# Lecture Notes: Substitutions in a Nanobody Against a Metallopeptidase

The target is a metallopeptidase from *Ignisphaera aggregans*.

Target sequence: MLRYIIDRNIYDVLKDIVTTLDDVFSYILIDRVVVVRSYGSKTKALARIHALPSIWRYVLGKEAMYAIEVVDENFSKLGRDEQIKVLIHELLHIPFKFSGGLRGHGAYVNSRVVDRLYRIYISRKRING

Starting binder, a nanobody numbered sequentially from its first residue: QVQLVESGGGLVQAGDSLRVSCAGSGFTFSIATMGWFRQAPGKEREFVASIDSDGDTDYADSVRGRFTISRDNAESMMYLQMNSLKPEDTAVYYCAAVLTRASPSRSEEDYQYWGQGTQVTVSS

Modelled complex:
Amino acid sequence: MLRYIIDRNIYDVLKDIVTTLDDVFSYILIDRVVVVRSYGSKTKALARIHALPSIWRYVLGKEAMYAIEVVDENFSKLGRDEQIKVLIHELLHIPFKFSGGLRGHGAYVNSRVVDRLYRIYISRKRING
Amino acid sequence: QVQLVESGGGLVQAGDSLRVSCAGSGFTFSIATMGWFRQAPGKEREFVASIDSDGDTDYADSVRGRFTISRDNAESMMYLQMNSLKPEDTAVYYCAAVLTRASPSRSEEDYQYWGQGTQVTVSS
């Protein structure tokens, strides 16, 4: 049975990433992003990003929102450095207009971009930390 | 705060050369994909040239062979060398940058930050 919980600890990590990389992620409206942890998933994915579909935005009277799902069975096995890279990867799917769509893999969402941003993140944390 | 500041615009005659510059600050310049766009009076803004962090370039057909985009990561500068200028090149030239893309792009929607522009006027 698939089950979700709100993950405040990983949300705090996500918020730290966005604020540390504020030149990169200036377009992320962090209050409209939630982090959930899933249990009982059979996926091989470490995380997934969900956009609130446009018809539901209309029906509910809501702005664009995103949920980042961390899949407990897979994500919990990662060290913190790999968890940060996974979260950066999911953030890169969010388009600049914060439109409620998702960018696919390619020029924006790829391992090279993730690795470069992670290195900058770590560098900035050492300077401030 | 991210800033892009263009300079080097001016009035020149057809056939002349001119170099415009873009100074970047407030971000890690070396990882950015950078672009030049231009807007003539009464027209839509159009792509001119783009250069990614690896130095790979793309050019609009109308400027290919006449314009050269380059970058100096140590000085956080991007340049556009414009040779054999024509009156049709008259426009405000804008610098643009994106930090989440690893390849050149012709689409202004792919750029995150923009400068205020520098005027280039080519008289006949």
């Amino acid at each position: 049975m698939l089950r979700y919980i709100i993950d405040r600890n990983i949300y705090d990590v996500l918020k730290d990433i966005v604020t540390t990389l504020d030149d990169v992620f200036s377009y992320i409206l962090i209050d409209r992003v939630v982090v959930v942890r899933s249990y009982g998933s059979k996926t091989k994915a470490l995380a997934r990003i969900h956009a609130l579909p446009s018809i539901w935005r209309y029906v509910l009277g809501k702005e664009a929102m995103y949920a980042i799902e961390v899949v407990d069975e897979n994500f919990s096995k990662l060290g913190r450095d790999e968890q940060i890279k996974v979260l950066i990867h999911e953030l890169l799917h969010i388009p600049f207009k914060f439109s409620g769509g998702l960018r696919g893999h390619g020029a924006y969402v790829n391992s090279r971009v993730v690795d470069r941003l992670y290195r900058i993140y770590i560098s900035r944390k050492r300077i401030n930390g | 705060q991210v800033q892009l500041v263009e300079s080097g615009g001016g009035l020149v005659q057809a056939g002349d050369s001119l170099r415009v510059s873009c100074a970047g600050s407030g971000f890690t310049f070396s990882i950015a994909t950078m672009g030049w766009f231009r807007q003539a009076p009464g027209k839509e803004r159009e792509f001119v040239a783009s250069i990614d962090s690896d130095g790979d370039t793309d050019y609009a057909d109308s400027v290919r062979g006449r314009f050269t985009i380059s970058r100096d990561n140590a000085e956080s500068m991007m340049y556009l060398q414009m040779n054999s200028l024509k009156p049709e090149d008259t426009a405000v030239y804008y610098c643009a940058a994106v930090l989440t893309r690893a390849s050149p792009s012709r689409s202004e929607e792919d750029y995150q930050y923009w400068g205020q522009g520098t005027q280039v006027t080519v008289s006949s």

Every structure and every binding outcome below was computed by a model; none was measured in a laboratory.

## Trial 1

The substitutions were G26S + A102L. Binder residue G26, in CDR1, just grazed the target's D23. A102, in CDR3, shared a backbone-to-backbone hydrogen bond with the target's A107, and its small side chain added little.

Tagged G26S + A102L, the binder was predicted to bind the target more readily, and this version became the reference.

L102 kept the backbone bond and also packed against the target's R112 and V113. S26 still only grazed D23, while the backbone of the binder's T28 gained a hydrogen bond to D23. The larger, greasy leucine probably helped by covering more of the target's surface.

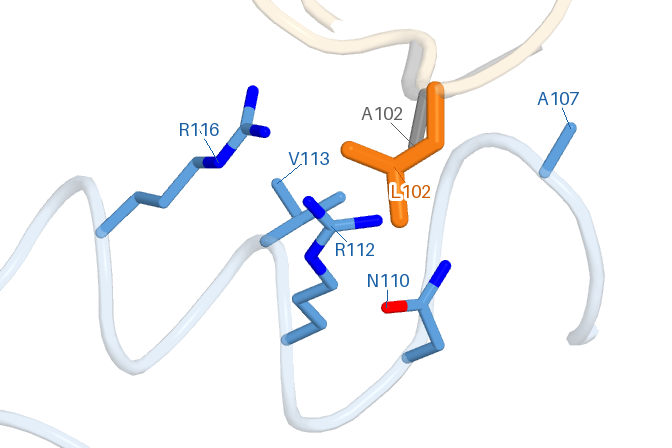
Close-up of A102L, with the old side chain in gray, the new one in orange, and the target's A107, N110, R112, V113 and R116 in blue. These views use one predicted model apiece and draw its polar contacts as dashes; the discussion ignores those that don't recur across predictions.

## Trial 2

The substitutions were F27R + T28I + T100A + R101V. In CDR1, F27 packed against the target's D23, while T28 hydrogen-bonded to D23 through its backbone, bonded to R124 and rested on I120. In CDR3, T100 packed on L92, and R101 lay against A107 and Y108.

When it came to F27R + T28I + T100A + R101V, predicted binding to the target got worse, so the reference stayed as it was.

R27 formed a salt bridge with the target's D22 but also sat near R124, which carries the same charge. I28 lost all steady contact, A100 moved onto Y108, and V101 held both of its neighbors. The binder's V2 came away from D23, and its D54 lost salt bridges to R112 and R116. The new salt bridge may not have repaid the polar contacts that disappeared.

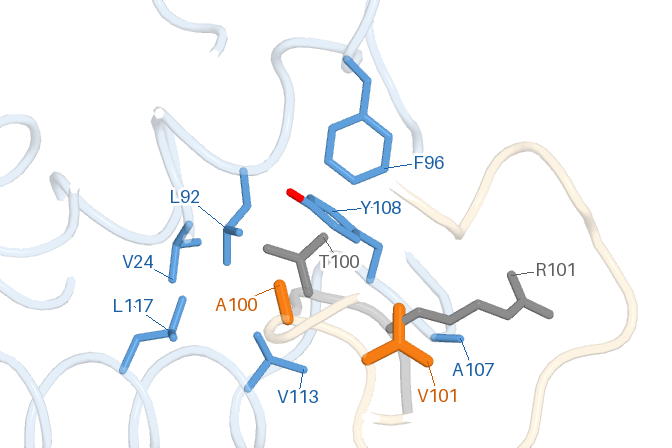
Close-up of T100A and R101V, with the target's V24, L92, F96, A107, Y108, V113 and L117.

## Trial 3

The substitutions were L102V + D110K, both in CDR3. L102 held its backbone bond to the target's A107 and packed on R112 and V113. D110 packed on the target's Y108 and hydrogen-bonded to it, partly through its own backbone.

In this model, L102V + D110K appeared to leave the binder much worse at binding the target. The reference was kept.

The model did not settle on a way for this variant to dock, so no new contacts can be described with confidence. One possible reason is the charge at position 110, which went from negative to positive.

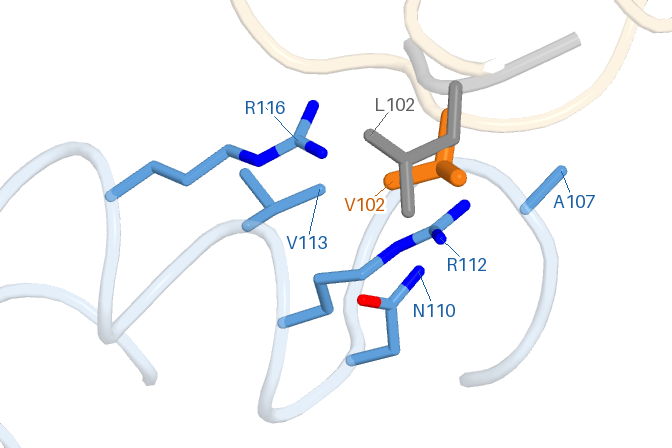
Close-up of L102V, with the target's A107, N110, R112, V113 and R116.

## Trial 4

The substitutions were L99F + D110Y, again in CDR3. L99 packed against the target's D23 and V24, and D110 made the same contacts with Y108 as before.

Tagged L99F + D110Y, the binder was predicted to bind the target far less readily, and the reference did not change.

Again the model gave no dependable docked arrangement, so the fate of the old contacts is unknown. Both substitutions put a bulky aromatic ring where a smaller side chain had been, and crowding is a plausible cause.

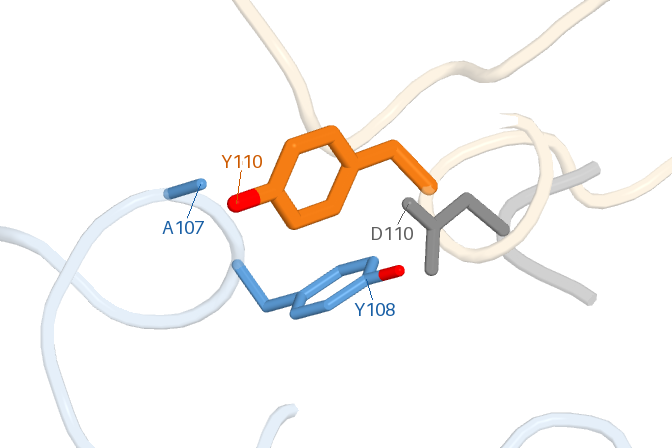
Close-up of D110Y, with the target's A107 and Y108.

## Trial 5

The substitutions were S103G + Q112L. S103, in CDR3, made only slight contact with the target's A107. Q112, near the end of the same loop, used its side chain to hydrogen-bond to the backbones of D23 and V24, and it also packed on F96.

When it came to S103G + Q112L, predicted binding to the target got better, and this version became the new reference.

L112 gave up the hydrogen bonds and packed on the target's Y27 and F96 instead. G103 made no steady contact. A greasy side chain probably suits those two aromatic residues better than a polar one, though the share owed to S103G cannot be separated.

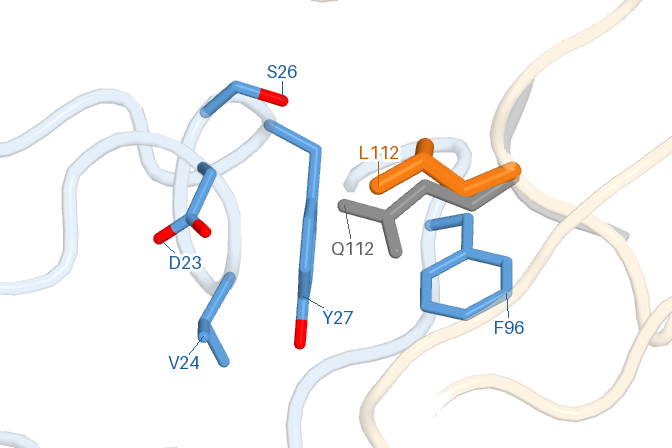
Close-up of Q112L, with the target's D23, V24, S26, Y27 and F96.

## Trial 6

The substitutions were F27M + I31V + T33V + L99V. In CDR1, F27 packed on the target's D23, I31 packed on R116 and I120, and T33 had no steady contact with the target. In CDR3, L99 packed on D23 and V24.

In this model, F27M + I31V + T33V + L99V appeared to leave the binder better at binding the target. It was carried forward as the reference.

M27 and V31 kept the contacts of the residues they replaced, V33 still touched nothing, and V99 kept only V24. Elsewhere, the binder's T100 gained a hydrogen bond to R116 and left L92, and Y113 now packed on D23. S53 lost its hydrogen bond to R116, and D54 its salt bridge with R112. This exchange of contacts does not clearly explain the gain.

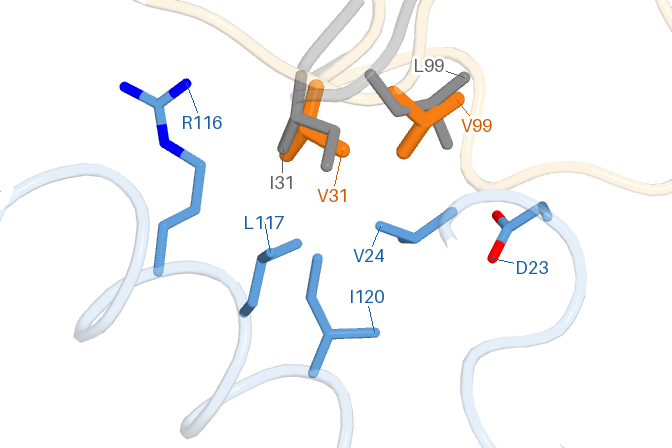
Close-up of I31V and L99V, with the target's D23, V24, R116, L117 and I120.

## Trial 7

The substitutions were S53N + L112I. S53, in CDR2, now only brushed the target's R116. L112, in CDR3, packed on Y27 and F96.

Tagged S53N + L112I, the binder was predicted to bind the target much less readily, so the reference remained in place.

No reliable docked structure came out of the model, and the new contacts are therefore unknown. Isoleucine is as greasy as leucine but branches closer to the backbone, so the shape of the side chain at 112 may matter as well as its greasiness.

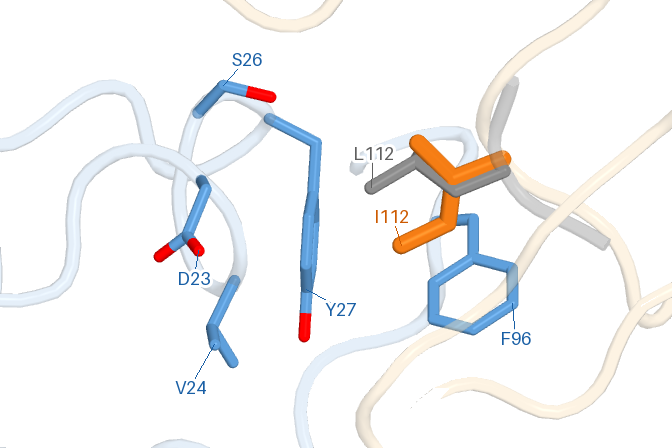
Close-up of L112I, with the target's D23, V24, S26, Y27 and F96.

## Trial 8

The substitutions were D110L + Y111D, on neighboring residues in CDR3. In the current reference, each made only marginal contact with the target's F96.

When it came to D110L + Y111D, predicted binding to the target got far worse, and the reference stood.

The variant had no trustworthy docked position. The pair removed the negative charge from 110 and placed one at 111, in exchange for an aromatic ring. That shift in charge may have been harmful, but the slight contacts seen beforehand do not explain so large a loss.

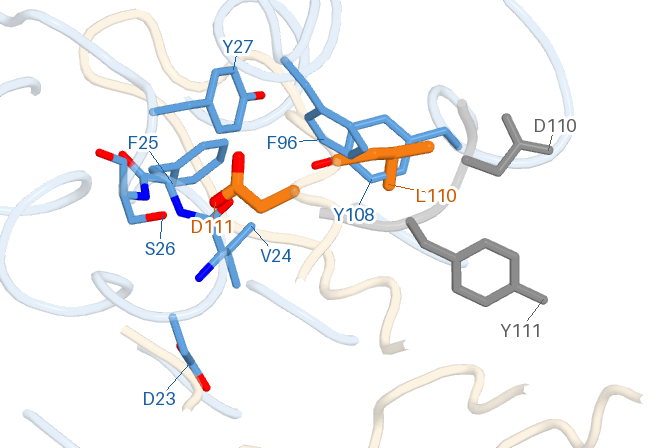
Close-up of D110L and Y111D, the variant laid onto the earlier design's pose, with the target's D23, V24, F25, S26, Y27, F96 and Y108.

## Trial 9

The substitutions were S26I + V98T + V99T + R101M. S26, in CDR1, grazed the target's D23. In CDR3, V98 packed on F96, V99 on V24, and R101 on A107 and Y108.

In this model, S26I + V98T + V99T + R101M appeared to leave the binder much worse at binding the target. The reference was unchanged.

The model could not place this variant with confidence. Threonine is close to valine in size but more polar, so two threonines facing the target's F96 and V24 may have weakened a greasy patch.

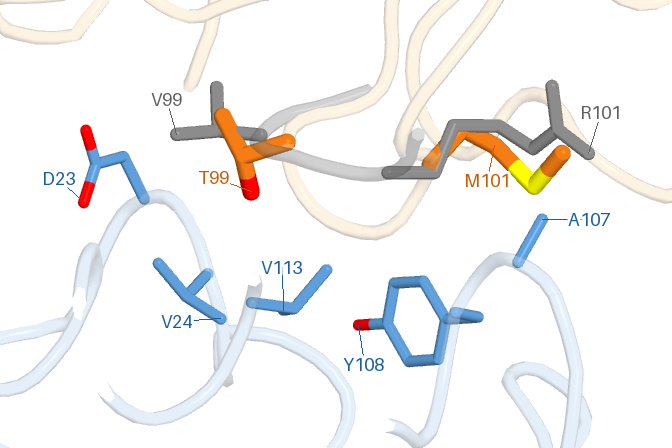
Close-up of R101M and V99T, the variant laid onto the earlier design's pose, with the target's D23, V24, A107, Y108 and V113.

## Trial 10

The substitutions were S53D + R101Y + L102Y + L112S. S53 brushed the target's R116, and R101 packed on A107 and Y108. L102 kept its backbone bond to A107 and packed on A107, N110, R112 and V113, while L112 packed on Y27 and F96.

Tagged S53D + R101Y + L102Y + L112S, the binder was predicted to bind the target far less readily, and the reference was retained.

Once more there was no dependable pose from which to read contacts. Serine is small and polar, so it probably could not replace leucine against Y27 and F96, though any of the other three may have contributed.

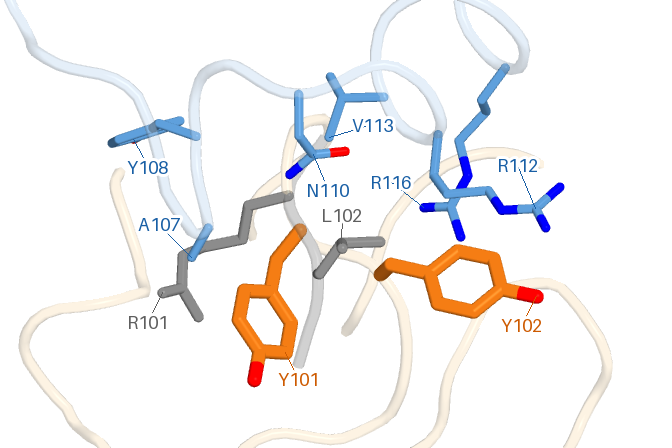
Close-up of L102Y and R101Y, with the target's A107, Y108, N110, R112, V113 and R116.

## Trial 11

The substitutions were L102Q + Y111F. L102 had the backbone bond to the target's A107 and the broad packing just described. Y111 only skimmed F96.

When it came to L102Q + Y111F, predicted binding to the target got worse, and the reference was not replaced.

Q102 kept the backbone bond and gained a hydrogen bond to the target's N110, but of the old packing only R112 remained. F111 skimmed Y108 as well as F96. The polar glutamine probably lost more in greasy contact, notably with V113, than its new hydrogen bond returned.

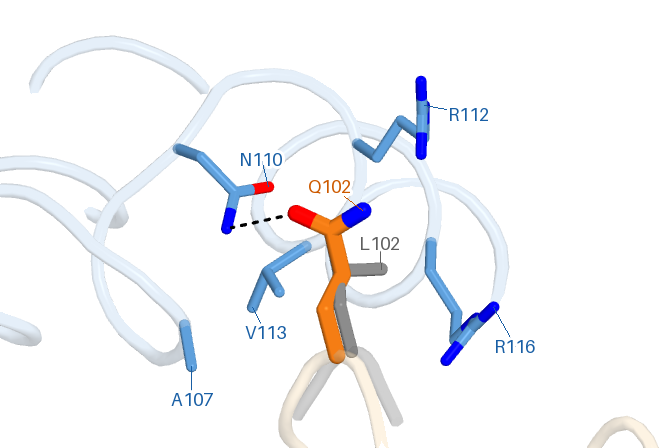
Close-up of L102Q, with the target's A107, N110, R112, V113 and R116.

## Trial 12

The substitutions were V33A + V99L. V33, in CDR1, had no steady contact with the target, and V99, in CDR3, packed on V24.

In this model, V33A + V99L appeared to leave the binder much worse at binding the target, so the reference held.

L99 packed on both D23 and V24, more than V99 had managed, and A33 still touched nothing. Meanwhile T100 lost its hydrogen bond to R116, and L102 came away from N110. Those losses may have contributed, but the contacts do not fully account for the size of the drop.

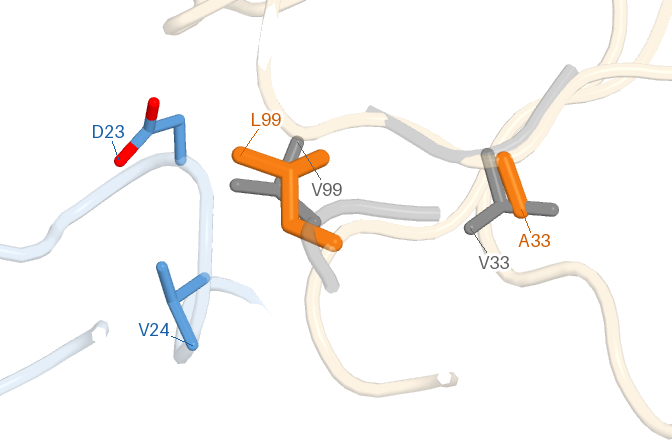
Close-up of V99L and V33A, with the target's D23 and V24.

## Trial 13

The substitutions were T28P + V98D + V99F + L112Q. T28 hydrogen-bonded to the target's D23 through its backbone and also bonded to R124. V98 packed on F96, V99 on V24, and L112 on Y27 and F96.

Tagged T28P + V98D + V99F + L112Q, the binder was predicted to bind the target far less readily. The reference stayed.

P28 packed on I120 without either hydrogen bond. D98 and F99 kept their neighbors, and Q112 bonded to the backbone of V24 while packing on F96. S53 and D54 regained their contacts with R116 and R112, and T100 returned to L92 but lost R116. M27 and Y113 no longer packed on D23. A charged aspartate against the greasy F96 is one likely weakness.

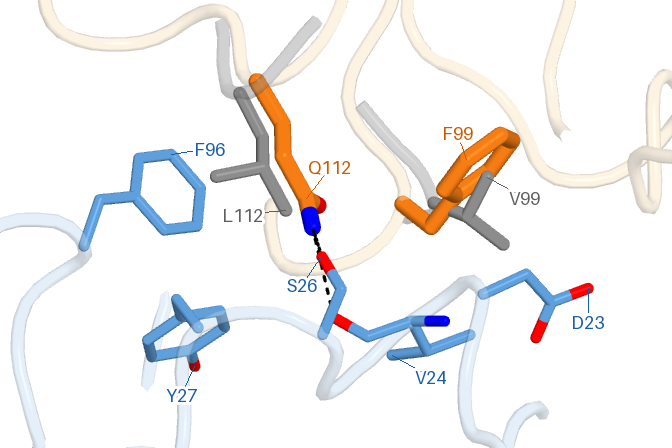
Close-up of L112Q and V99F, with the target's D23, V24, S26, Y27 and F96.

## Trial 14

The substitutions were M27Y + R101L. M27, in CDR1, packed on the target's D23, and R101, in CDR3, lay against A107 and Y108.

When it came to M27Y + R101L, predicted binding to the target got much worse, and the reference carried on.

L101 kept both neighbors, but the new tyrosine at 27 only grazed R124. T28 lost its hydrogen bonds to D23 and R124. V31 exchanged its packing on R116 for a backbone hydrogen bond to it, and T100 packed on L92. The loss of T28's polar contacts may be part of the reason.

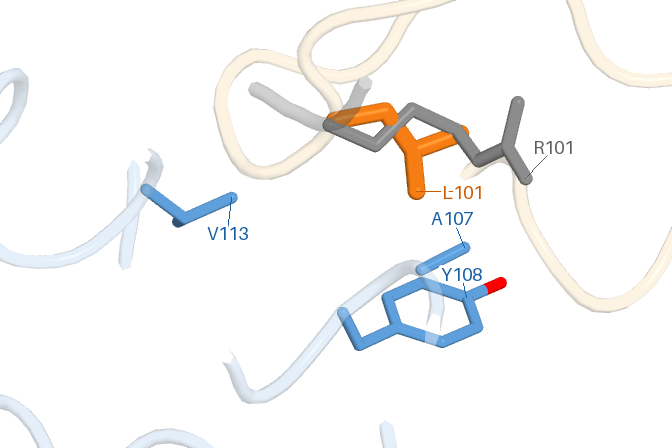
Close-up of R101L, with the target's A107, Y108 and V113.

## Trial 15

The substitutions were S26T + R101K. S26 grazed the target's D23, and R101 packed on A107 and Y108.

In this model, S26T + R101K appeared to leave the binder worse at binding the target, and the reference was kept.

T26 still grazed D23, and K101 still packed on A107 and Y108, with its positive charge preserved. The contacts therefore offer no explanation for the loss.

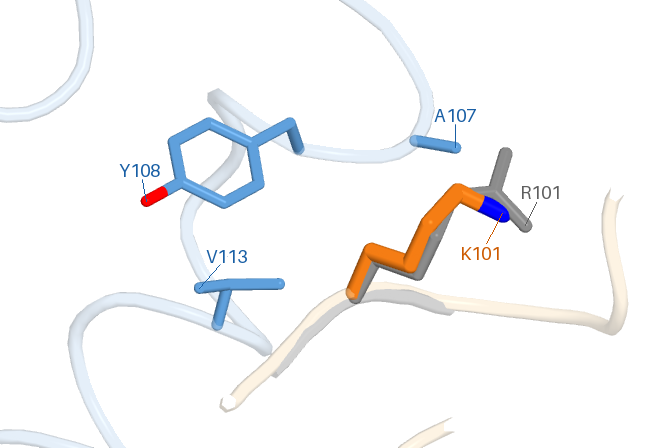
Close-up of R101K, with the target's A107, Y108 and V113.

## Trial 16

The substitutions were L102N + Y113W. L102 had its backbone bond to A107 and its packing on A107, N110, R112 and V113. Y113, at the end of CDR3, packed on the target's D23, and its side chain bonded to the backbone of D23 and to the target's S26.

Tagged L102N + Y113W, the binder was predicted to bind the target much less readily, and the reference was left alone.

The model reached no firm docked arrangement. Asparagine is shorter and more polar than leucine, so it probably could not fill the same greasy role at 102.

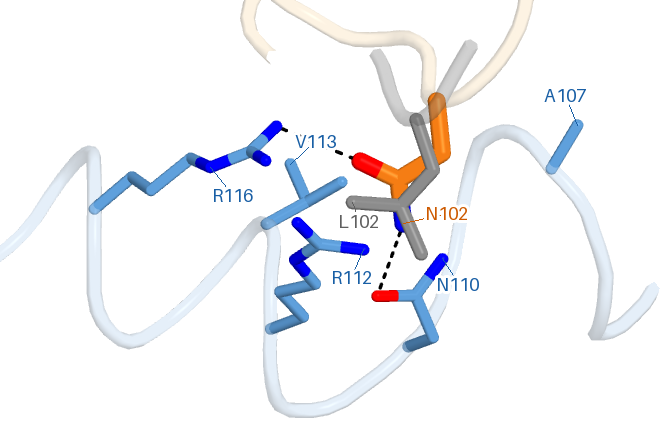
Close-up of L102N, with the target's A107, N110, R112, V113 and R116.

## Trial 17

The substitutions were S26T + S53N + R101L + L102F. S26 grazed the target's D23, and S53 brushed R116. R101 packed on A107 and Y108, while L102 had the contacts described in the previous trial.

When it came to S26T + S53N + R101L + L102F, predicted binding to the target got far worse, and the reference was not displaced.

F102 packed on R112, V113 and R116 but lost the backbone bond to A107. L101 kept A107, left Y108 and bonded to R116 through its backbone, as V99 also did. T100 exchanged its hydrogen bond to R116 for packing on Y108 and L117. T26 lost touch with D23, M27 left it too, and N53 still brushed R116. Phenylalanine is greasy but bulkier than leucine, which may have disturbed the fit.

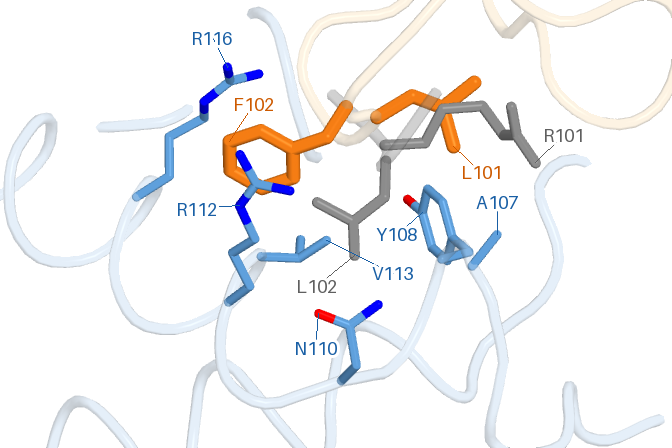
Close-up of L102F and R101L, with the target's A107, Y108, N110, R112, V113 and R116.

## The Best Design and What This Target Wants

The best design was the one from Trial 6, predicted to bind far better than the starting binder.

Final sequence: QVQLVESGGGLVQAGDSLRVSCAGSSMTFSVAVMGWFRQAPGKEREFVASIDSDGDTDYADSVRGRFTISRDNAESMMYLQMNSLKPEDTAVYYCAAVVTRLGPSRSEEDYLYWGQGTQVTVSS

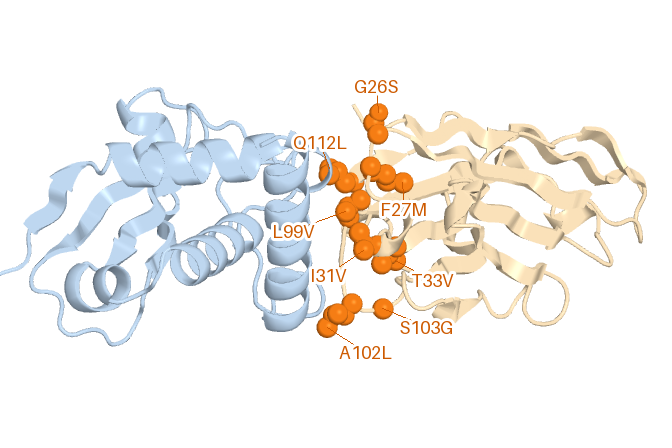
The whole final complex, with the target in pale blue, the binder in pale orange, and the side chains that differ from the start shown as orange spheres.

No substitution was tried alone, so each lesson here is a tendency in the predictions, not a proven effect.

The predictions favor a CDR3-led interface. At 102 they favor leucine, which packs around A107, N110, R112 and V113; valine, glutamine, asparagine, tyrosine and phenylalanine all appeared in weaker variants. At 112 they again favor leucine, against Y27 and F96, over isoleucine, serine or a return to glutamine. Small, greasy valines suit 98 and 99, beside F96 and V24; polar, charged or larger replacements there came with losses.

Arginine is favored at 101, where even lysine, with the same charge and contacts, came with a loss. Aspartate is favored at 110, although its contacts in the final design are slight. Y113, which both bonds and packs, is best kept.

CDR1 plays a supporting role: methionine at 27 against D23, threonine at 28 bonding to D23 and R124, and valine at 31 on R116 and I120. In CDR2, serine at 53 was never improved upon.

What the predictions advise against is polar or misshapen side chains at 102 and 112, loss of the charges at 101 and 110, and trust in contact lists alone, since several variants kept or gained contacts and were still predicted to bind worse.